Nanobody substitutions against a Paenibacillus DUF2642 protein

A phenylalanine on a strand, just beyond a short loop, is the landmark of this site on the DUF2642 domain-containing protein from Paenibacillus. Around it lie other aromatic rings, charged side chains and accessible backbone. The binder is a 115-residue nanobody (VHH). All structures and outcomes here are predicted by a model, and none has been checked by experiment.

Target sequence: MSFEQLLSTHIGRTIEVFLANEFFSGQLLSVNNGTFTINFVDSYSSTQLTILIQSVEYLRVLLIFP

Starting nanobody: QVQLVESGGGLVQAGGSLRLSCAASGFTASLATIAWYRQAPGKEREWVAAINPDGGFTKYADSVKGRFTISRDNAKNTVYLQMNSLKPEDTAVYYCYVNYYGSYWGQGTQVTVSA

Folding the sequences together gives this model.
């Protein structure tokens, strides 16, 4: 199973994403063509961020359910 | 309800040190990564540092590596940012952040570094 395929099994979950000089955490919305999109919420707004899978240094899926 | 409260900001001369605290309530801080971001006037908010749930993994933005240290005291449900060798460029409002089935930001604490 490729990393892209594995990541796709977690659509809807909250993920934590470390890039070289950035950190984002948000709900995984989609995975397509070597990219994925998360919903990152600022204090007053939300932003959909599309991230290249190859740019990820470390990714963690929150597996604890409410 | 989840709350994060920052403290420890202030005015300091270049080369000085400050320690910021992020006190968490309404969830157990050791269940999620907690991060610090900062925003200087007229700039976008930028990530500074993060610490994972058990404290075994920390990561820093290049601009602060070697000068800032993130740590956590899970008994106090608190995360710390030790800021050493401060520069005027570090002047910003510092926010702590967690996503634990919802995004939560602190109110921010002002750090001002004078020449």
């Amino acid at each position: 199973m490729s990393f892209e395929q594995l990541l796709s099994t977690h659509i809807g979950r909250t993920i934590e994403v470390f890039l070289a000089n950035e950190f984002f955490s948000g709900q995984l919305l989609s995975v397509n063509n070597g990219t994925f999109t998360i919903n990152f919420v600022d204090s007053y707004s939300s932003t959909q961020l599309t991230i290249l899978i190859q740019s990820v240094e470390y990714l963690r899926v929150l597996l604890i359910f409410p | 309800q989840v709350q994060l409260v920052e403290s420890g900001g202030g005015l300091v001369q270049a080369g000085g040190s400050l320690r910021l605290s992020c006190a968490a309530s309404g969830f157990t801080a050791s269940l999620a990564t907690i991060a610090w971001y900062r925003q200087a006037p007229g700039k976008e908010r930028e990530w500074v540092a993060a610490i994972n749930p058990d404290g075994g993994f920390t990561k820093y933005a290049d601009s602060v590596k070697g000068r800032f240290t993130i740590s956590r005291d899970n008994a106090k449900n608190t995360v710390y940012l030790q800021m050493n060798s401060l520069k005027p460029e570090d002047t910003a409002v510092y926010y702590c952040y967690v996503n634990y089935y919802g995004s939560y930001w602190g109110q921010g604490t002002q750090v001002t570094v004078s020449a």

Numbering is sequential along each chain, with no antibody scheme. The landmark is the target's Phe23, which the binder initially meets with Thr33 and Ala35 of CDR1, Tyr37 and Trp47 of the framework, and Tyr97 of CDR3. CDR2 covers the target's Phe18, Glu57, Tyr58 and Arg60. Each variant is made from and compared with the baseline, the best design up to that point.

1. Asn99 to Tyr and Tyr101 to Arg, both in CDR3, give a variant that ranks lower. Asn99 donates or accepts a hydrogen bond at the backbone of the target's Ser25, whereas Tyr99 lies across the target's Thr14, Ser25 and Gly26 without that bond. Arg101 keeps contact with the target's Pro66 but gives up Ile64 and Phe65. Either loss could matter, and neither substitution is kept.

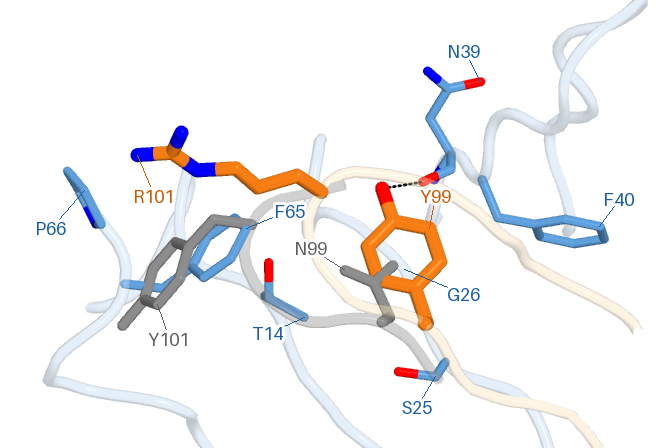
Asn99 to Tyr and Tyr101 to Arg, with old side chains in gray, new ones in orange and target residues, including Ser25, Phe65 and Pro66, in blue. Dashes in these pictures mark polar contacts in a single prediction; the text goes by what most predictions agree on, which may be fewer bonds.

2. With Asn99 to Phe and Tyr101 to Trp, predicted affinity decreases. The model cannot place this variant reliably, so its contacts are unknown. A phenyl ring cannot replace the amide's hydrogen bond to the target's Ser25, a possible cause, though the bulkier Trp101 may also contribute.

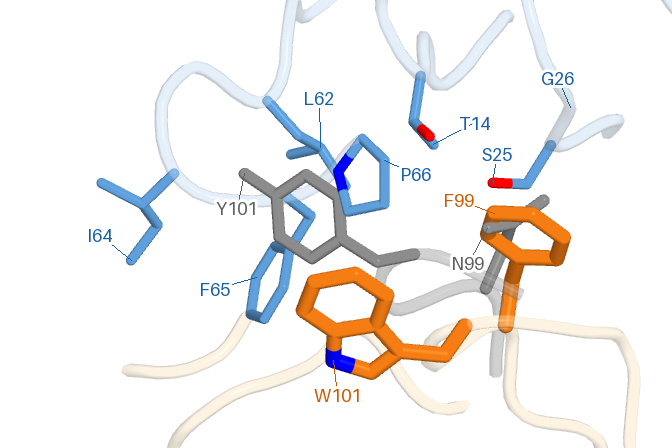
Asn99 to Phe and Tyr101 to Trp, with the target's Ser25, Ile64, Phe65 and Pro66.

3. Tyr97 to Glu, in CDR3, makes the nanobody much less likely to bind, by the model. The tyrosine rests against the target's Phe23, Ser25 and Phe40 and hydrogen-bonds to the Ser25 backbone. No dependable pose emerges with glutamate. Trading a ring for a charge between two phenylalanines probably sacrifices nonpolar contact and adds a cost for shedding water.

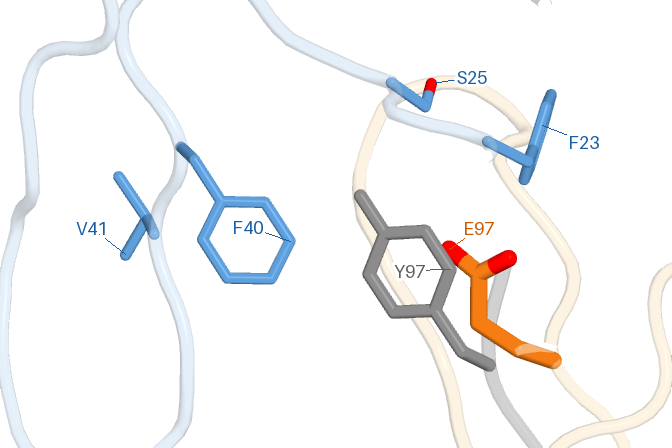
Tyr97 to Glu, with the target's Phe23, Ser25 and Phe40.

4. Ala32 to Asp, in CDR1, ranks lower. The alanine only grazes the target's Glu16 and Arg60, and the aspartate finds no lasting partner, not even the arginine. Elsewhere, small gains accompany lost CDR3 contacts with the target's Ile64 and Val41. Repulsion from Glu16 is plausible, but the contacts do not establish it.

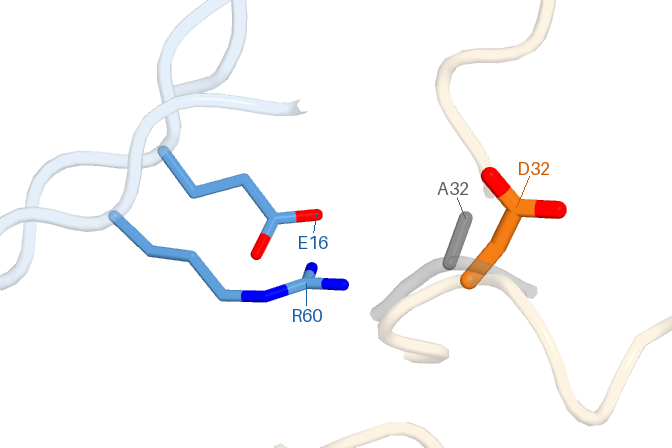
Ala32 to Asp, with the target's Glu16 and Arg60.

5. Combining Thr33 to His in CDR1 with Ser103 to Trp in CDR3 sharply decreases predicted affinity. Thr33 hydrogen-bonds to the target's Glu16 through both backbone and side chain and touches Phe23, while Ser103 sits against the target's Val41. The variant has no reliable placement. Both replacements are larger, so crowding at either position is possible.

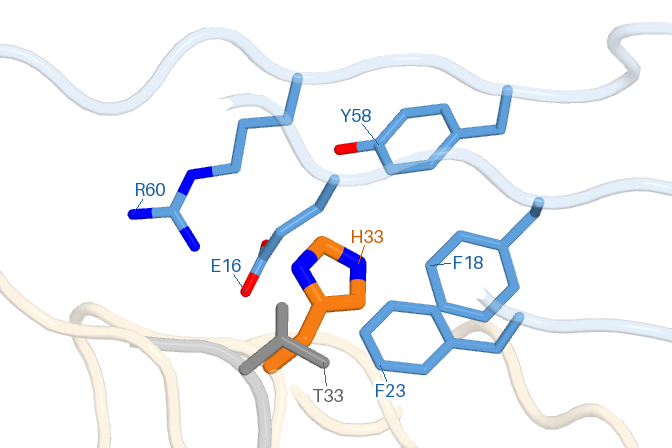
Thr33 to His, with the target's Glu16, Phe23 and Arg60.

6. Pro53 to Ser, in CDR2, ranks far lower. The proline lies against the target's Arg60, and with serine the model no longer settles on a complex. Because proline also restricts the backbone, the drop may reflect a looser CDR2 as well as the missing ring.

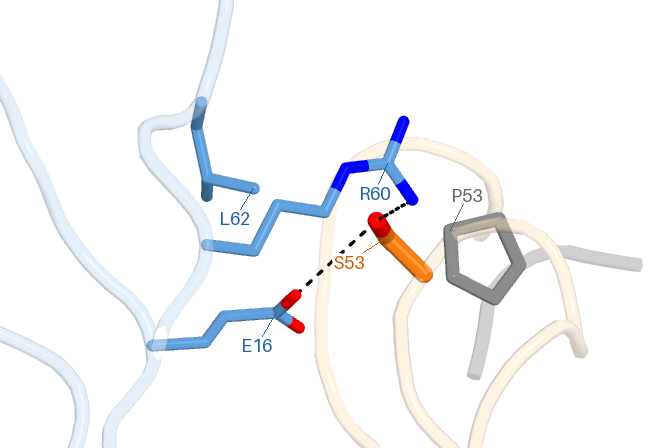
Pro53 to Ser, with the target's Glu16, Arg60 and Leu62.

7. Tyr100 to Phe and Ser103 to Pro, both in CDR3, leave the ranking about level. Tyr100 brushes the target's Leu62 and Ile64, and Phe100 brushes only Leu62. Pro103 retains serine's contact with the target's Val41. Neither original hydroxyl seems essential, and the baseline stays.

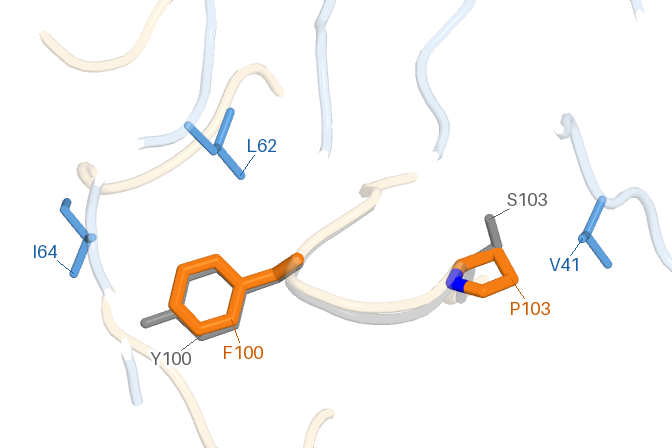
Tyr100 to Phe and Ser103 to Pro, with the target's Val41, Leu62 and Ile64.

8. After Tyr101 to Gln, predicted affinity is essentially unchanged. The tyrosine covers the target's Ile64, Phe65 and Pro66 and hydrogen-bonds to the Ile64 backbone, while glutamine only skims Ile64 and Phe65. These contacts at the target's C-terminal end apparently add little, which points toward position 99 in the first two variants. Tyr101 stays.

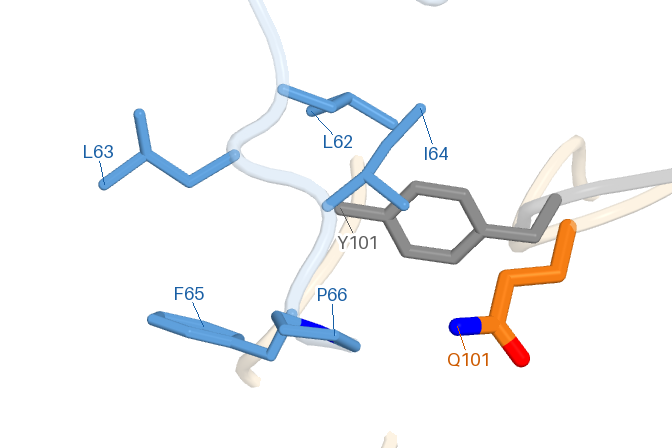
Tyr101 to Gln, with the target's Ile64, Phe65 and Pro66.

9. The variant with Ala32 to His and Tyr97 to Ile is far less likely to bind, by the model. Its pose is too uncertain to read. Isoleucine is nonpolar but short and branched, and may not span the target's Phe23, Ser25 and Phe40 as tyrosine does. The effect of His32, replacing an alanine that hardly meets the target, cannot be separated here.

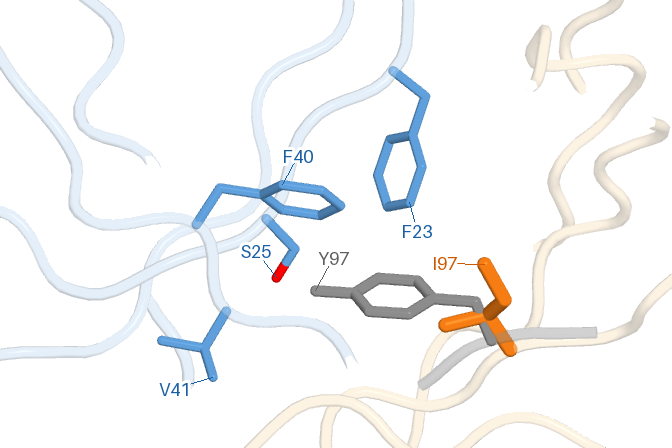
Tyr97 to Ile, with the target's Phe23, Ser25 and Phe40.

10. Asn52 to Phe and Gly56 to Ser, both in CDR2, increase predicted affinity. Neither original residue has a stable contact, and Ser56 makes none, but Phe52 settles against the target's Phe18, Tyr58 and Arg60. A ring suits these aromatic neighbors and arginine's flat guanidinium group, making it the likelier contributor, though it is not tested alone. The binder's Thr33 gains a hydrogen bond to the target's Arg60 while losing its backbone bond to Glu16 and its contact with Phe23. Both substitutions enter the baseline.

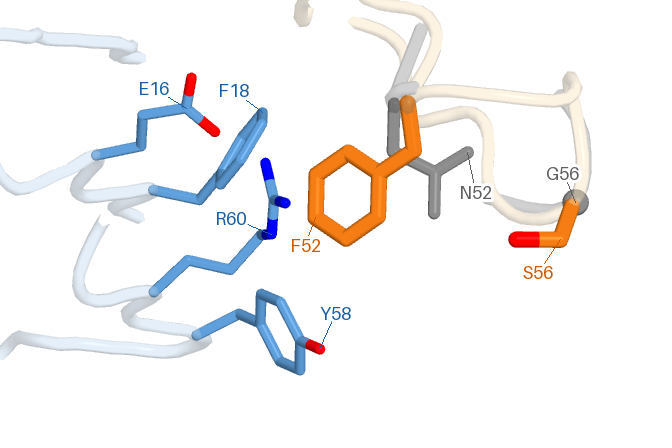
Asn52 to Phe and Gly56 to Ser, with the target's Phe18, Tyr58 and Arg60.

11. Ala50 to Pro together with Phe52 to Trp, in CDR2, ranks far lower. Both baseline residues touch the target's Phe18, and the variant yields no trustworthy arrangement. Proline may distort the binder's backbone, or tryptophan may overfill the space beside the target's Tyr58 and Arg60. Ala50 and Phe52 remain.

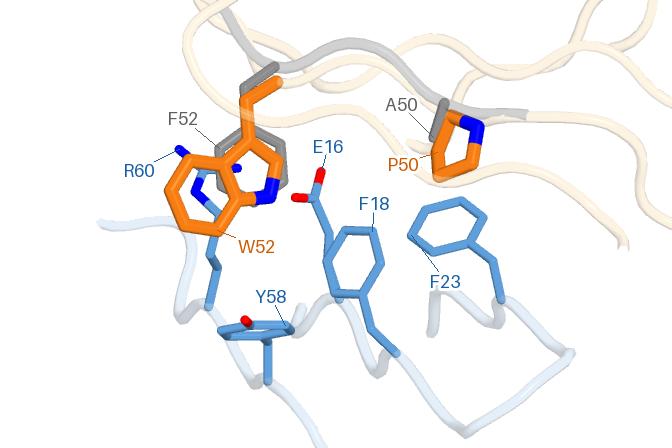
Ala50 to Pro and Phe52 to Trp, with the target's Phe18, Tyr58 and Arg60.

12. Under Tyr97 to Ile and Asn99 to Ser, predicted affinity decreases steeply. In this baseline both residues touch and hydrogen-bond to the target's Ser25, and Tyr97 also meets Phe23. Ile97 holds no consistent contact, and Ser99 has only glancing ones, including the target's Thr14, Glu16 and Ser25. The shorter side chains seem to leave CDR3 without a grip on this strand.

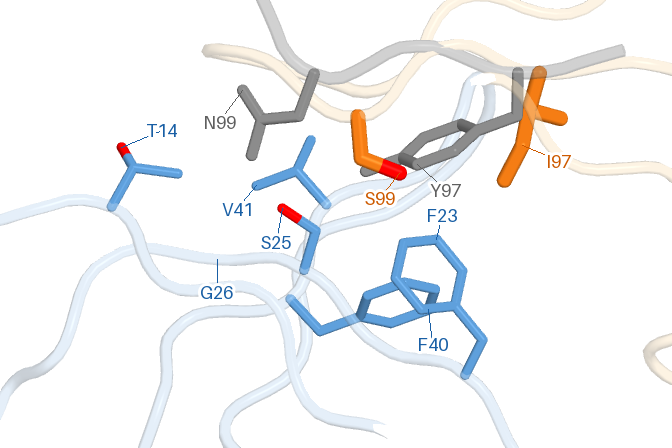
Tyr97 to Ile and Asn99 to Ser, with the target's Thr14, Phe23, Ser25 and Phe40.

13. Ser103 to Gln makes the nanobody more likely to bind, by the model. Serine touches the target's Val41 and hydrogen-bonds to its backbone. Glutamine preserves both interactions, adds a bond to the target's Asn39 backbone and leans against Phe40. Its longer, flexible chain probably carries the amide to backbone groups beyond serine's reach. The binder's Trp105 also bonds to the target's Val41 backbone. Gln103 joins the baseline.

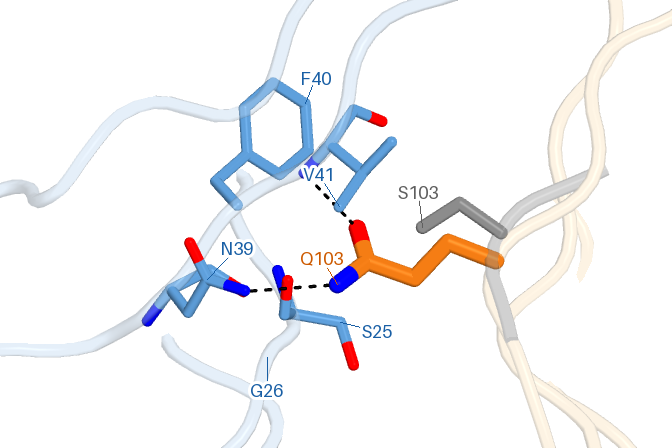
Ser103 to Gln, with the target's Asn39, Phe40 and Val41.

14. Tyr97 to Leu with Tyr101 to Phe ranks much lower. Leu97 merely grazes the target's Phe23, losing Ser25 and Phe40, and Phe101 moves from the target's Phe65 and Pro66 to Ile64. The binder's Gln103 also lets go of the target's Asn39 and Phe40. Since position 101 tolerates glutamine, the missing ring at 97 is the likelier cause.

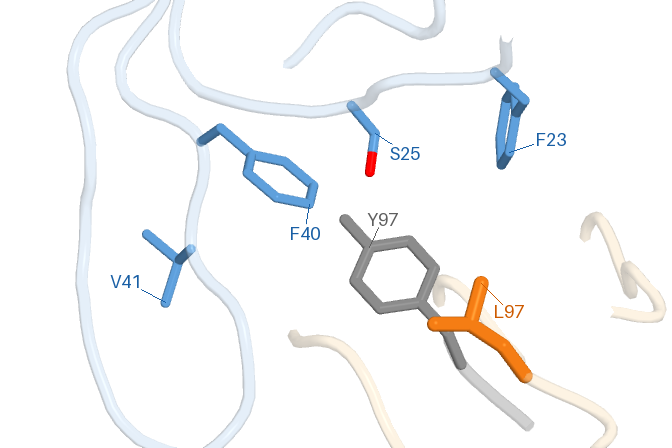
Tyr97 to Leu, with the target's Phe23, Ser25 and Phe40.

15. Thr33 to Arg and Asn99 to Tyr bring a large decrease in predicted affinity. They remove the side chains that hydrogen-bond to the target's Glu16, Arg60 and Ser25, and the model finds no convincing fit. Arginine might pair with Glu16, but it is much longer than threonine and would bring positive charge near Arg60. The share of each substitution is unresolved.

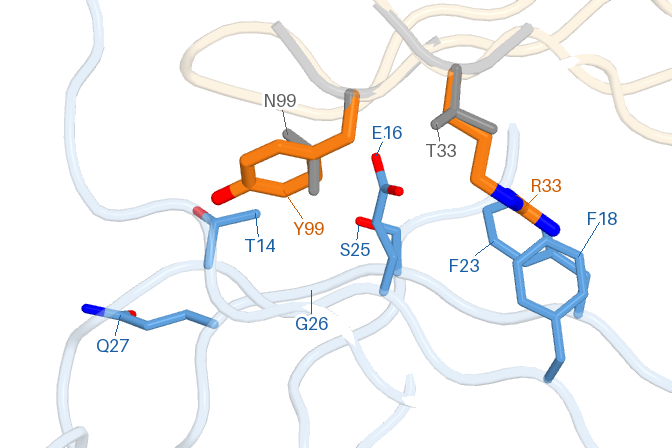
Thr33 to Arg and Asn99 to Tyr laid onto the baseline's pose, with the target's Glu16, Phe23 and Ser25.

16. For Tyr97 to Phe and Tyr101 to Asn, the ranking is lower. Phe97 retains contact with the target's Phe23, Ser25 and Phe40 but cannot hydrogen-bond to the Ser25 backbone. Asn101 leaves the target's Pro66 and scarcely reaches Phe65. The drop is milder than in variants lacking a ring at 97, suggesting that the ring does much of the work and the hydroxyl may add to it.

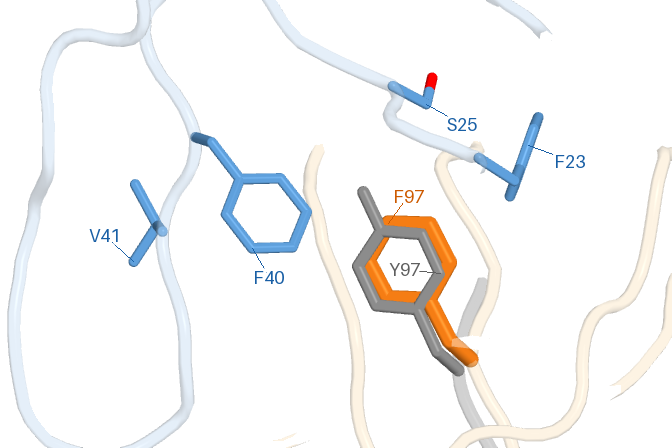
Tyr97 to Phe, with the target's Phe23, Ser25 and Phe40.

17. Tyr101 to Ile ranks about the same as the baseline. Tyrosine's contacts with the target's Phe65 and Pro66 disappear, and isoleucine forms nothing persistent in their place. As with glutamine, the position appears permissive. The baseline keeps Tyr101.

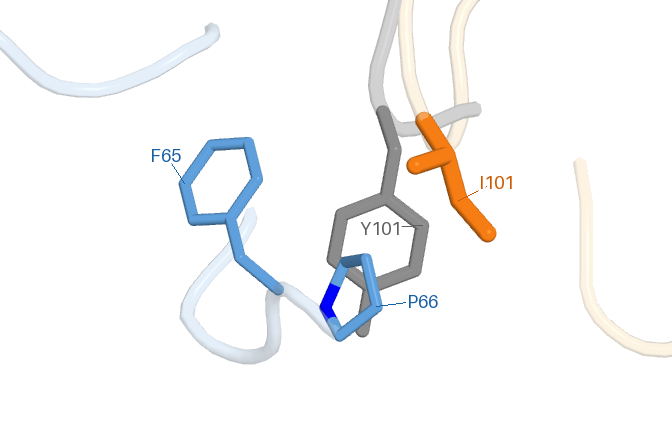
Tyr101 to Ile, with the target's Phe65 and Pro66.

18. With Thr33 to Gly in CDR1 and Lys59 to Ser in CDR2, the nanobody is much less likely to bind, by the model. Glycine has no hydroxyl for the target's Glu16 and Arg60. Serine cannot replace lysine's salt bridge to the target's Glu57 and is probably too short to reach Phe18. The complex is too uncertain to show which loss weighs more.

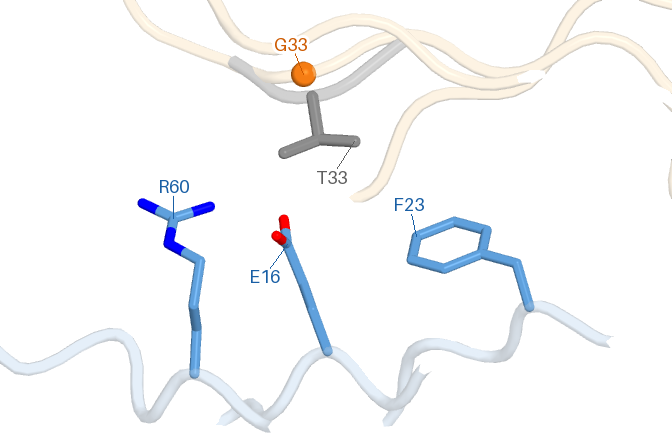
Thr33 to Gly laid onto the baseline's pose, with the target's Glu16, Phe23 and Arg60.

19. Thr28 to Pro and Ala32 to His, both in CDR1, increase predicted affinity. Neither baseline residue holds a contact, nor does Pro28, though it may stiffen the loop. His32 lays its ring against the target's Phe65 and Pro66. The binder's Leu31 also reaches Pro66, and its Phe57 regains the target's Phe18 and Tyr58. Tyr97 gives up the target's Ser25 and Phe40, so those contacts are dispensable in this setting. The pair is kept without either being isolated, and the result suggests that Ile97 accounts for the drop in variant 9.

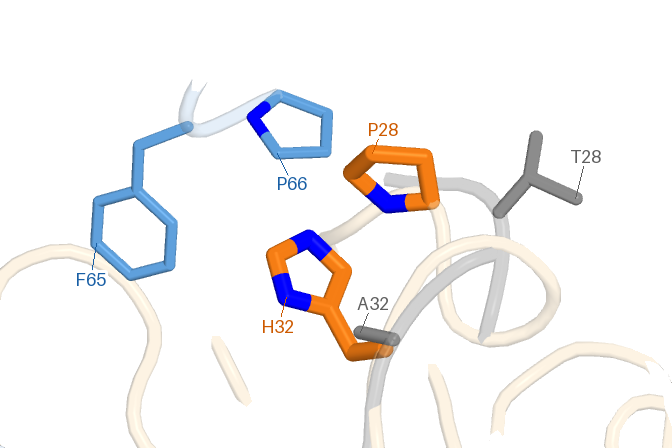
Thr28 to Pro and Ala32 to His, with the target's Phe65 and Pro66.

Variant 19 is the best design overall and ranks far higher than the start, with a predicted interface of moderate confidence. It carries Thr28 to Pro, Ala32 to His, Asn52 to Phe, Gly56 to Ser and Ser103 to Gln.

Final nanobody: QVQLVESGGGLVQAGGSLRLSCAASGFPASLHTIAWYRQAPGKEREWVAAIFPDGSFTKYADSVKGRFTISRDNAKNTVYLQMNSLKPEDTAVYYCYVNYYGQYWGQGTQVTVSA

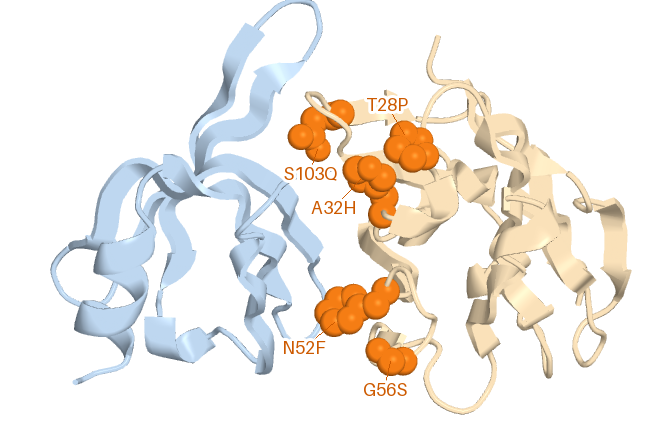
The whole final complex, with the target in pale blue, the binder in pale orange and side chains that differ from the start as orange spheres.

The predictions favor a binder that covers the target's aromatic residues with rings of its own. Tyr97 meets the target's Phe23, supported by Ala35, Tyr37 and Trp47. Phe52 and Phe57 cover the target's Phe18 and Tyr58, with proline preferred over serine at neighboring position 53. His32, introduced with Pro28, extends the interface to the target's Phe65 and Pro66.

Around these rings, the model favors polar side chains of suitable reach: Thr33 for the target's Glu16 and Arg60, Lys59 for its Glu57, and Asn99 for its Ser25. The evidence for these comes from paired substitutions. Glutamine at 103 helps on its own, and ends up against the target's Phe40 and bonded to the Ser25 and Val41 backbones. Positions 100 and 101 appear more forgiving. The predictions argue against an acidic or aliphatic residue at 97, aspartate at 32 and, less certainly, bulky residues at 33 or 99, glycine at 33, serine at 59 or 99, and proline at 50 combined with tryptophan at 52.